# Mutating a nanobody against a DUF427 protein

The target is a DUF427 domain-containing protein from Alphaproteobacteria, and the sequence used here may be one domain of it. The site spans several strands and neighbouring loops, mixing aromatic and charged side chains.

Target sequence: MPMSILKIYPAQGTWVVRAGGSVIGESTRALELVQRDWPFVIYFPREDIAGAVLDPSPRKLECDDRGTGEFFHVSSPEGLIENAAYSITAPHDGAEQLKDYLAFDAGKVTVERV

Starting nanobody (VHH): QVQLVESGGGLVQPGGSLRLSCAASGFIFRNSNMNWVRQPPGKGLEWVSGISGKNGRTVYADSVEGRFTIIRDNDKKMVYLQMTSLKTEDTAVYYCAKDPMGFFTTGGSGYEHEGQGTQVTVSS

This is the structural model for those sequences.
């Protein structure tokens, strides 16, 4: 089975996360994770996300190529969006830069560059 | 709520073909990477194939490359797995899975699969 190769770069520009239309985070210091030819994933510094909208989830994150961590529910004006964010708290080698950053499920919230 | 409903499984002979379908709802389908994973008898989940939401690129496990084709239809919110040249080792329950973290290998809690799956049995 081929090893996944992770490339992590500073994400160019300003990135925004919206939940139900409301901006819940904005960063000029986000990281971009690139894996092969798949679309990149944007990771936000924890301090750039509104902590009050994040509720810890009992669901644990286990990822063979990035590490382990936890999920969060995201509160929005339209209600709770279950398991819409996650953080890698125990990264594997090659993913250490992502430790304690937050990433979001693009199928549940909007992540975009402005 | 994420809902994924698989169908199209059945009993086929080696060398046969099947097309699996997955109906998706409860999330922004066009933004989501979608995957097929399978669980062979007495074994854990095994990743089969993935298709990107953004650019439609596909990737396959080595064991199925050249035989299986993953297809998505964003208008109908459907994912398909066209399987050809089936082998007995392809026998498994097949699940459609949404990937919240981008594309990565199976075995973790990162996939969401809410349906019962669809059984594929390849036997003489």
């Amino acid at each position: 089975m081929p090893m996944s190769i992770l490339k992590i770069y500073p994400a160019q520009g300003t990135w925004v996360v919206r939940a139900g239309g409301s901006v819940i985070g904005e960063s000029t210091r986000a990281l971009e994770l690139v894996q092969r030819d798949w679309p990149f994933v944007i990771y936000f510094p924890r301090e750039d996300i509104a902590g009050a909208v994040l509720d810890p989830s009992p669901r644990k994150l286990e990822c063979d190529d990035r590490g382990t961590g936890e999920f969060f529910h995201v509160s929005s004006p339209e209600g709770l969006i279950e398991n819409a964010a996650y953080s890698i708290t125990a990264p594997h080698d090659g993913a250490e830069q992502l430790k304690d950053y937050l990433a979001f499920d693009a199928g549940k919230v909007t992540v975009e560059r402005v | 709520q994420v809902q994924l409903v698989e169908s199209g499984g059945g009993l086929v002979q080696p060398g046969g073909s099947l097309r699996l379908s997955c109906a998706a709802s409860g999330f922004i389908f066009r933004n989501s990477n979608m995957n097929w994973v399978r669980q062979p008898p007495g074994k854990g989940l095994e990743w089969v194939s993935g298709i990107s939401g953004k650019n439609g690129r596909t990737v396959y496990a080595d064991s199925v490359e050249g035989r299986f084709t993953i297809i998505r239809d964003n208008d109908k919110k459907m994912v398909y797995l066209q399987m050809t040249s089936l082998k007995t080792e392809d026998t498994a329950v097949y699940y459609c899975a949404k990937d919240p973290m981008g594309f990565f290998t199976t075995g973790g809690s990162g996939y969401e699969h809410e349906g019962q799956g669809t059984q594929v049995t390849v036997s003489s």

Every complex here is modelled, and every binding outcome is a prediction from those models, not a measurement. Numbering runs sequentially along each chain and follows no antibody scheme. Each candidate mutates the running best, initially the starting nanobody, and is compared with it.

At the start, the binder's first antigen-binding loop, CDR1, meets target Ala106 and Gly107, while CDR2 rests on target Asp37, Trp38 and Pro39. The long CDR3 reaches across target Leu61, Phe71 and Tyr86, with salt bridges at either end.

## CDR1, CDR2 and the middle of CDR3

S32F + S52A is predicted to bind worse. In the running best, binder Ser32 in CDR1 grazes target Gly107, and binder Ser52 in CDR2 lies against target Trp38 and Pro39. The candidate has no reliable pose, so its new contacts are unknown. Either the added ring or the lost hydroxyl could be responsible.

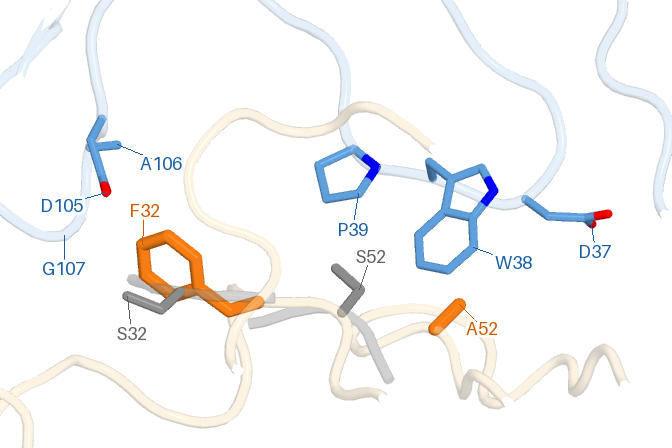
S32F + S52A, with old side chains in gray, new ones in orange, and target residues including Trp38, Pro39 and Gly107 in blue. In every panel, a dashed line is a polar contact in that particular model; the discussion ignores those that don't recur across predictions.

F27E is less likely to bind, by the model. Binder Phe27 only brushes target Gly107, yet with glutamate there the nanobody cannot be placed with confidence. So faint a contact does not explain the result; the ring may instead support the shape of CDR1.

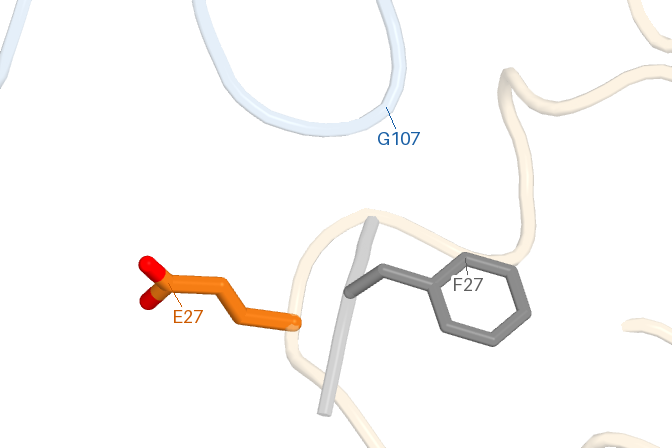
F27E laid onto the earlier design's pose, beside target Gly107.

With T105E, predicted binding is about unchanged. Binder Thr105, midway along CDR3, hydrogen-bonds to target Asp64. Glutamate gives up that bond and puts a negative charge near target Asp65, while binder Phe103 gains contact with target Arg66. These effects may offset each other, and the mutation is not kept.

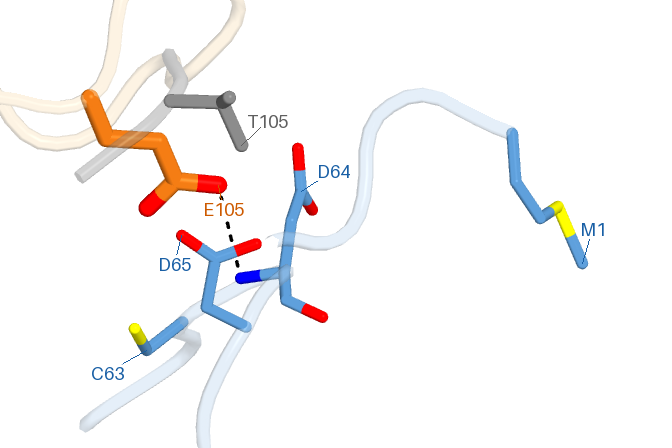
T105E with target Cys63, Asp64 and Asp65.

## Contacts with target Asp37, Asp64 and Asp105

The model predicts worse binding for R57H + K98N + P100Y. Beforehand, binder Arg57 in CDR2 leans on target Asp37. At the base of CDR3, binder Lys98 forms a salt bridge with target Asp105, and binder Pro100 sits against target Phe71 and Asp105. Neutral asparagine cannot keep that bridge, but with an uncertain pose and simultaneous mutations, this is only one possible cause.

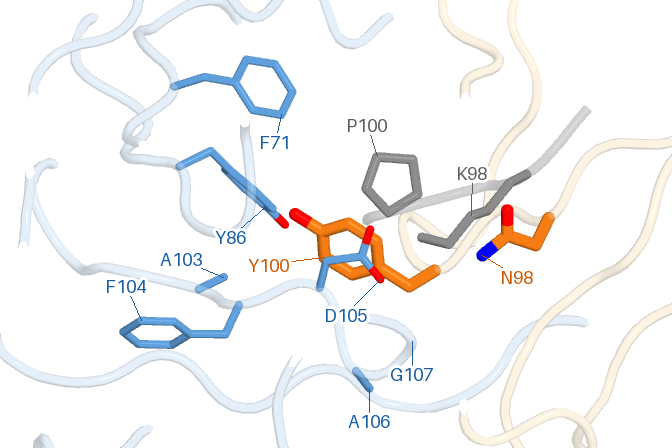
K98N + P100Y with target Phe71, Tyr86 and Asp105.

F27T + I28Y + R57F is also predicted to bind worse. Binder Ile28 normally lies against target Gly107, their backbones joined by a hydrogen bond. This candidate enlarges it, removes the neighbouring ring and changes the side chain facing target Asp37. No dependable complex emerges, though the result resembles that of replacing binder Phe27 alone.

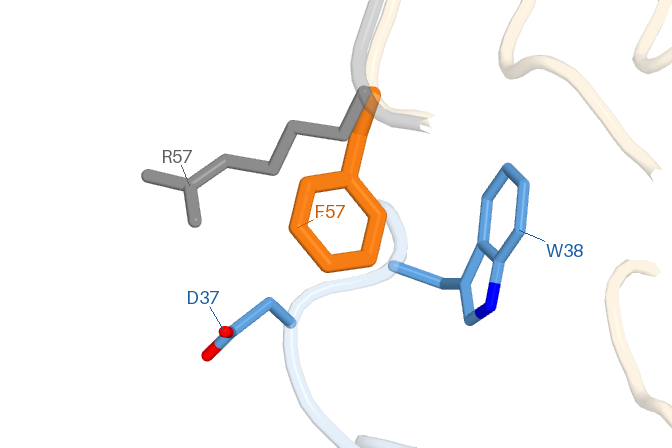
R57F laid onto the earlier design's pose, with target Asp37 and Trp38.

By the model, F27T + T106K makes binding less likely. Binder Phe27 and Thr106 have only marginal contact with target Gly107 and Asp64, respectively. Lysine might in principle pair with that aspartate, but the pose is too uncertain to tell. Losing the CDR1 ring is again a plausible cause, and the starting nanobody remains the running best.

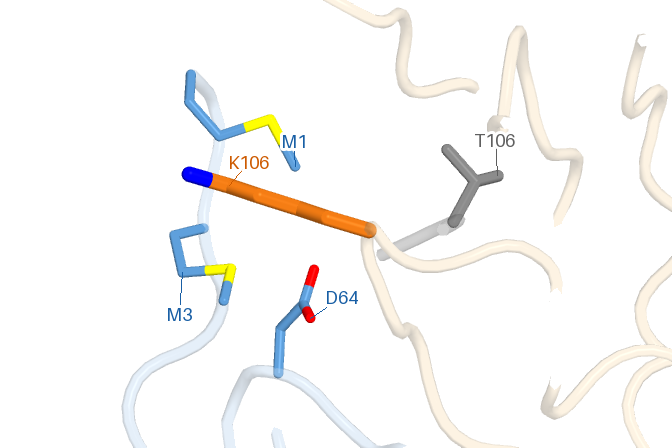
T106K with target Met1, Met3 and Asp64.

## The target's strands and the Trp38 loop

M101F + S109D is predicted to bind about as well as the running best. Binder Met101 in CDR3 nestles against target Leu61, Cys63 and Tyr86. Phenylalanine keeps the contact with target Tyr86 and the backbone hydrogen bond to target Arg66, but trades the others for target Phe71, Phe104 and Asp105. Binder Asp109 loses the serine's hydrogen bonds to target Arg59, Lys60 and Glu62. Elsewhere, CDR2 gains hydrogen bonds to the target backbone while binder Asn31 leaves target Ala106, so gains and losses appear to balance.

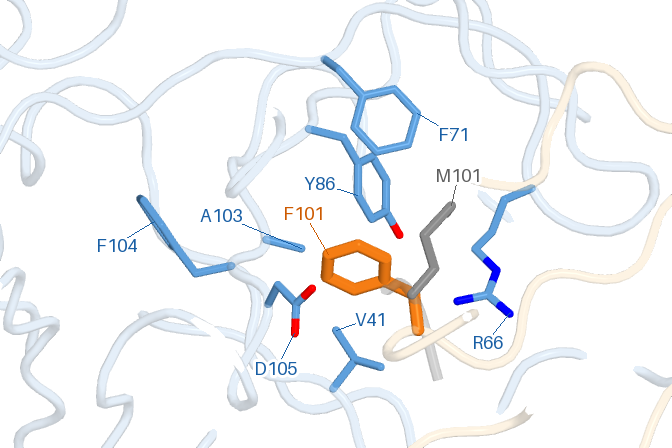
M101F among target Arg66, Phe71, Tyr86, Phe104 and Asp105.

R57H + G107P leaves predicted binding much the same. Binder His57 stays against target Asp37 and adds a hydrogen bond to it. In CDR3, binder Pro107 just reaches target Asp64, where glycine had no steady partner, and binder Phe103 picks up target Arg66. The added contacts bring no clear benefit.

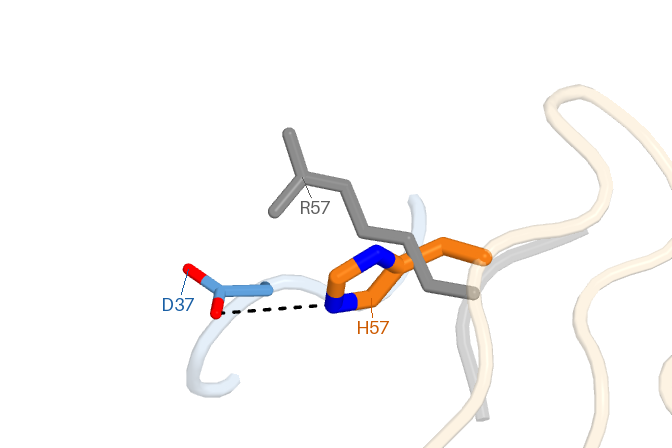
R57H beside target Asp37.

The model rates P100H + F103W + G108H about equally likely to bind. Binder His100 retains contact with target Phe71, and unlike proline it hydrogen-bonds to target Arg59, Asp105 and the Asn83 backbone. Binder Trp103 rests on target Trp38 as phenylalanine did, and binder position 108 still only skims target Glu62. The new bonds may merely repay the cost of stripping water from polar groups. None of these neutral candidates is carried forward.

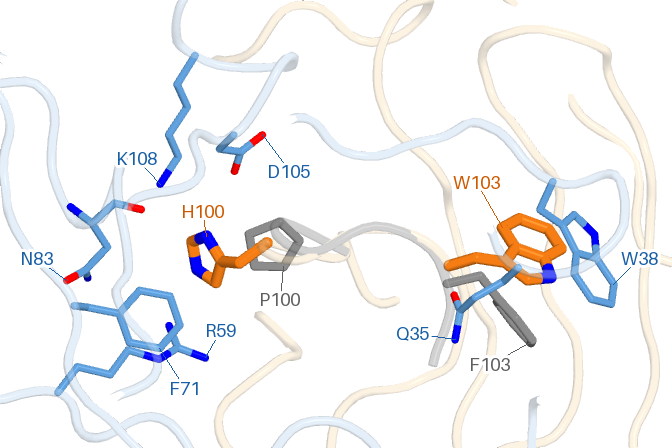
P100H + F103W with target Trp38, Arg59, Phe71, Asn83 and Asp105.

G110N is predicted to bind better and becomes the running best. Binder Gly110, late in CDR3, hardly engages target Arg59 and Glu62. Asparagine lies against target Glu62 and hydrogen-bonds to its backbone, while its own backbone bonds to target Arg59. A short amide suits exposed backbone groups on a strand, which may explain the gain. Other contacts adjust too: binder Phe103 moves from target Trp38 to Cys63 and Arg66, and binder Met101 loses its backbone bond to target Arg66.

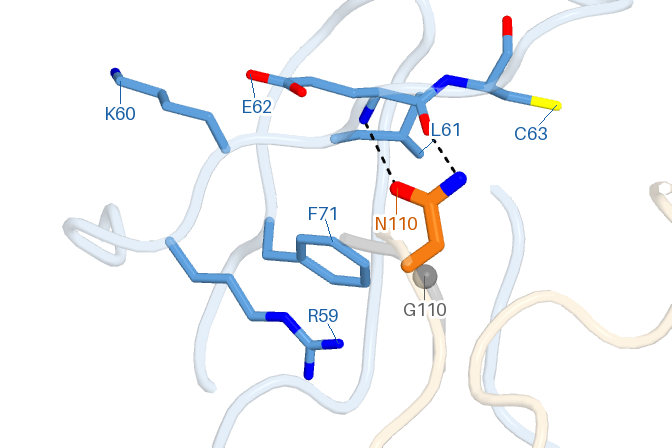
G110N along target Arg59, Lys60, Leu61 and Glu62.

## Around target Gln35, Trp38 and Glu62

R57F + F104R + S109D is more likely to bind, by the model, and is carried forward whole. Binder Phe57 gives up the salt bridge that arginine makes with target Asp37 in the running best, but covers both target Asp37 and Trp38. Binder Arg104 in CDR3 preserves the contact with target Trp38 and the backbone bond to target Gln35, adding a hydrogen bond to the backbone of target Arg36.

Binder Ser109 is by now only loosely engaged, so aspartate has little to disrupt, although binder Glu112 loses some packing against target Arg59. A closer fit around the target's Trp38 loop is a reasonable explanation, but no single mutation can take the credit.

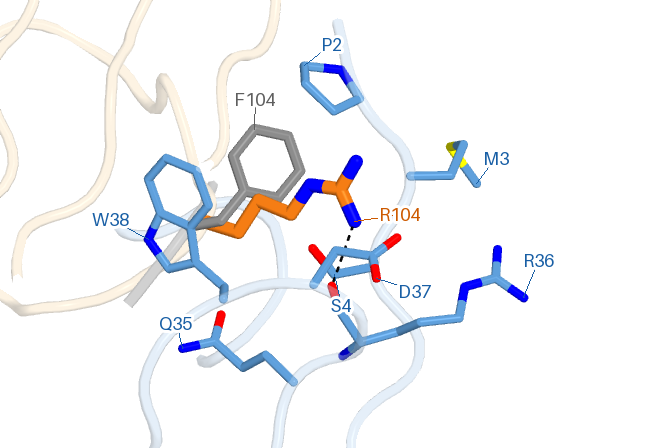
F104R with target Gln35, Arg36, Asp37 and Trp38.

G102L + N110F is predicted to bind far worse. Binder Gly102 in CDR3 makes a backbone hydrogen bond to target Gln35, which leucine replaces with glancing contacts. Binder Phe110 lies on target Glu62 but loses the asparagine's hydrogen bonds. The nanobody shifts, separating binder Phe57 from target Trp38 and binder Phe103 from target Arg66, and breaking a backbone bond from binder Met101 to target Tyr86. Added bulk at either position may keep CDR3 from seating.

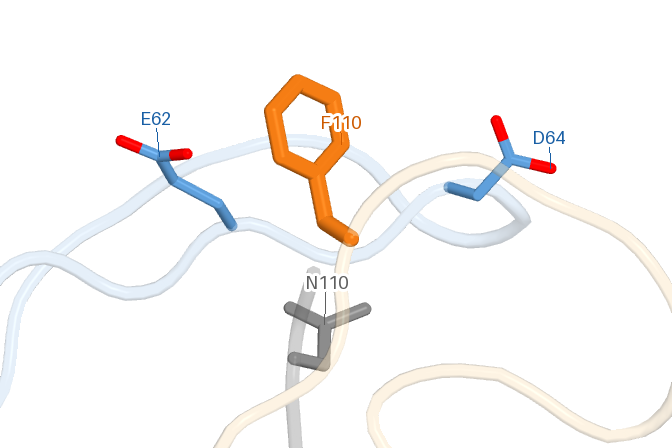
N110F with target Glu62 and Asp64, the old binder laid onto the new pose.

For F27D + F57G, the model makes binding far less likely. Glycine removes the binder ring covering target Asp37 and Trp38, while aspartate puts a charge in place of binder Phe27, near target Gly107. Either could matter, and there is no trustworthy pose from which to read new contacts.

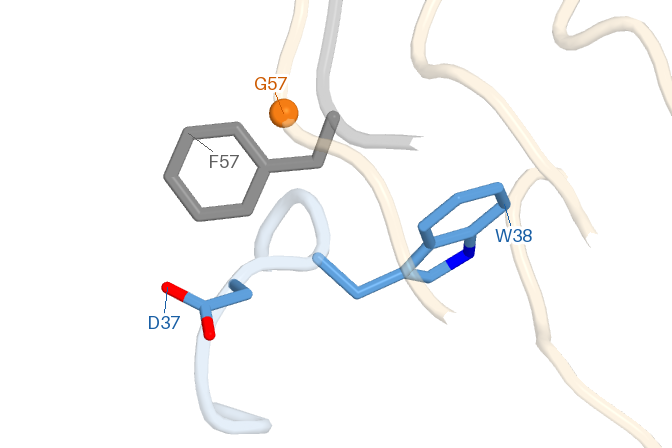
F57G with target Asp37 and Trp38.

Predicted binding is worse with G50M + F103W. Binder Met50, at the start of CDR2, presses on target Trp38, which glycine scarcely reached. However, binder Asn33 and Ser52 lose their contacts with that ring, and the serine also leaves target Pro39. Binder Phe103 now fits against target Val41, Cys63, Arg66 and Tyr86, whereas tryptophan keeps only the arginine. F103W appeared earlier in a neutral candidate, when this position faced target Trp38, so any cost it carries may depend on its surroundings.

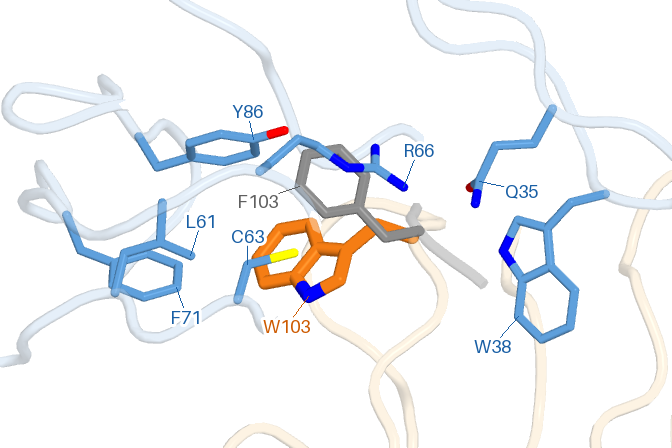
F103W with target Trp38, Cys63, Arg66 and Tyr86.

## The base and outer stretch of CDR3

I51F + K98Q is predicted to bind much worse. Binder Ile51 in CDR2 has little contact with target Trp38, whereas binder Lys98 holds the salt bridge to target Asp105. The model cannot settle on a pose. Both candidates that neutralize this lysine fare poorly, suggesting that its charge matters, though neither tests it alone.

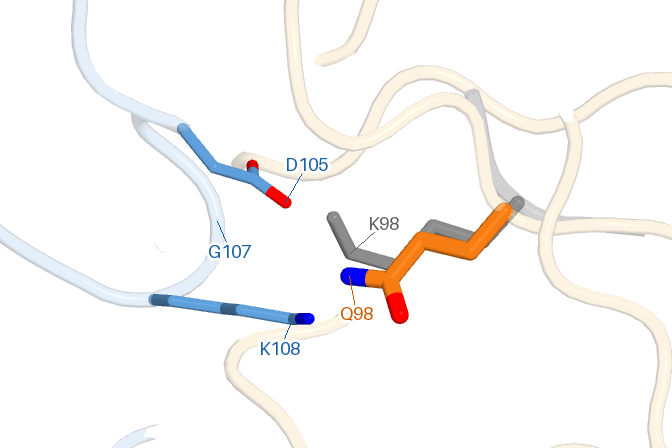
K98Q with target Asp105, Gly107 and Lys108.

The model predicts better binding for T106E + G108L, which becomes the running best. Binder Thr106 touches target Met1, and glutamate touches target Pro2 instead. Binder position 108 has no steady target partner before or after. These contacts do not explain the gain.

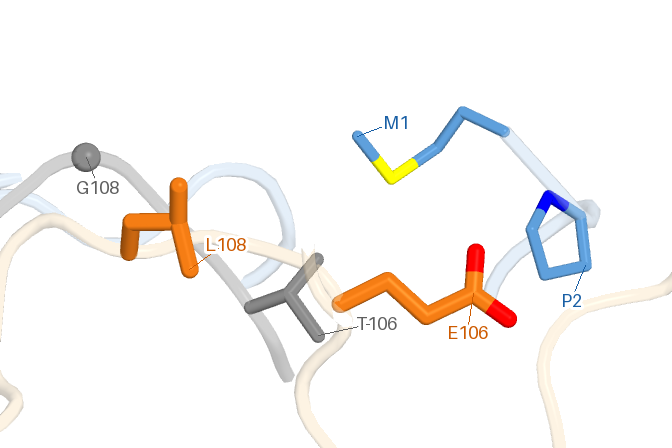
T106E + G108L with target Met1 and Pro2.

E106R + D109Y is more likely to bind, by the model, and both mutations are kept. In the running best, binder Asp109 sits near the similarly charged target Glu62. Tyrosine removes that pairing and lies against target Cys63, while binder Asn110 gains contact with target Leu61. Binder Arg106 leaves target Pro2 and finds no steady partner. Less repulsion and more packing may both help, but the mutations are not tested separately.

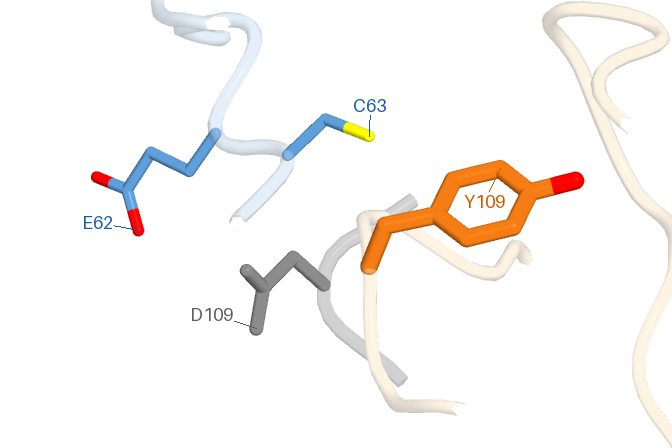
D109Y beside target Glu62 and Cys63.

F57R + N110G is predicted to bind far worse. Binder Arg57 keeps contact with target Asp37 and Trp38 and regains its salt bridge to the aspartate. Binder Asn110 hydrogen-bonds to the backbone of target Lys60 and Glu62 and rests against target Leu61 and Phe71; glycine offers only a backbone bond to target Arg59. A new contact between binder Gln1 and target Glu82 does not compensate. Given the earlier result for G110N alone, losing the asparagine probably contributes.

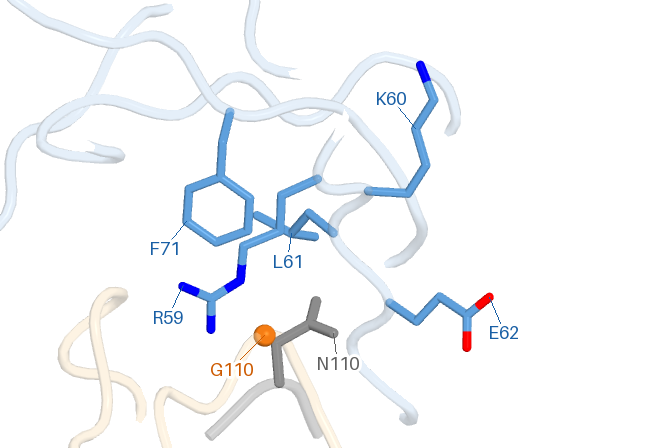
N110G with target Arg59, Lys60, Leu61, Glu62 and Phe71.

## The whole interface

The best design overall is the candidate produced by E106R + D109Y. Relative to the start it carries R57F + F104R + T106R + G108L + S109Y + G110N, and it is predicted to bind far better, with a confidently modelled interface.

Final sequence: QVQLVESGGGLVQPGGSLRLSCAASGFIFRNSNMNWVRQPPGKGLEWVSGISGKNGFTVYADSVEGRFTIIRDNDKKMVYLQMTSLKTEDTAVYYCAKDPMGFRTRGLYNYEHEGQGTQVTVSS

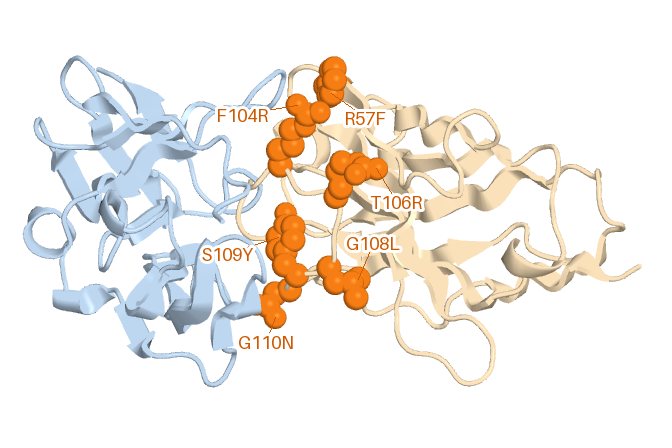
The final complex, with the target in pale blue, the binder in pale orange, and side chains that differ from the start as orange spheres.

The predictions favor a binder that grips both the target's strands and its Trp38 loop. On the strands, the clearest preference is a compact hydrogen-bonding side chain at binder position 110, where asparagine helps on its own. Hydrophobic binder Met101 and Phe103 cover the patch around target Tyr86, and uncharged binder Tyr109 meets target Cys63.

At the Trp38 loop, the favored design combines small binder residues at Gly50, Ser52 and Gly102 with aromatic Phe57 and hydrogen-bonding Arg104, though the evidence comes from combined mutations. It also keeps complementary charges at the ends of CDR3: binder Lys98 against target Asp105, and binder Glu112 against target Arg59 and Lys108.

The predictions argue against replacing binder Phe27, despite its slight target contact. More tentatively, they disfavor neutralizing binder Lys98, removing the side chain at binder position 57, or adding bulk at binder positions 50, 102 and 110.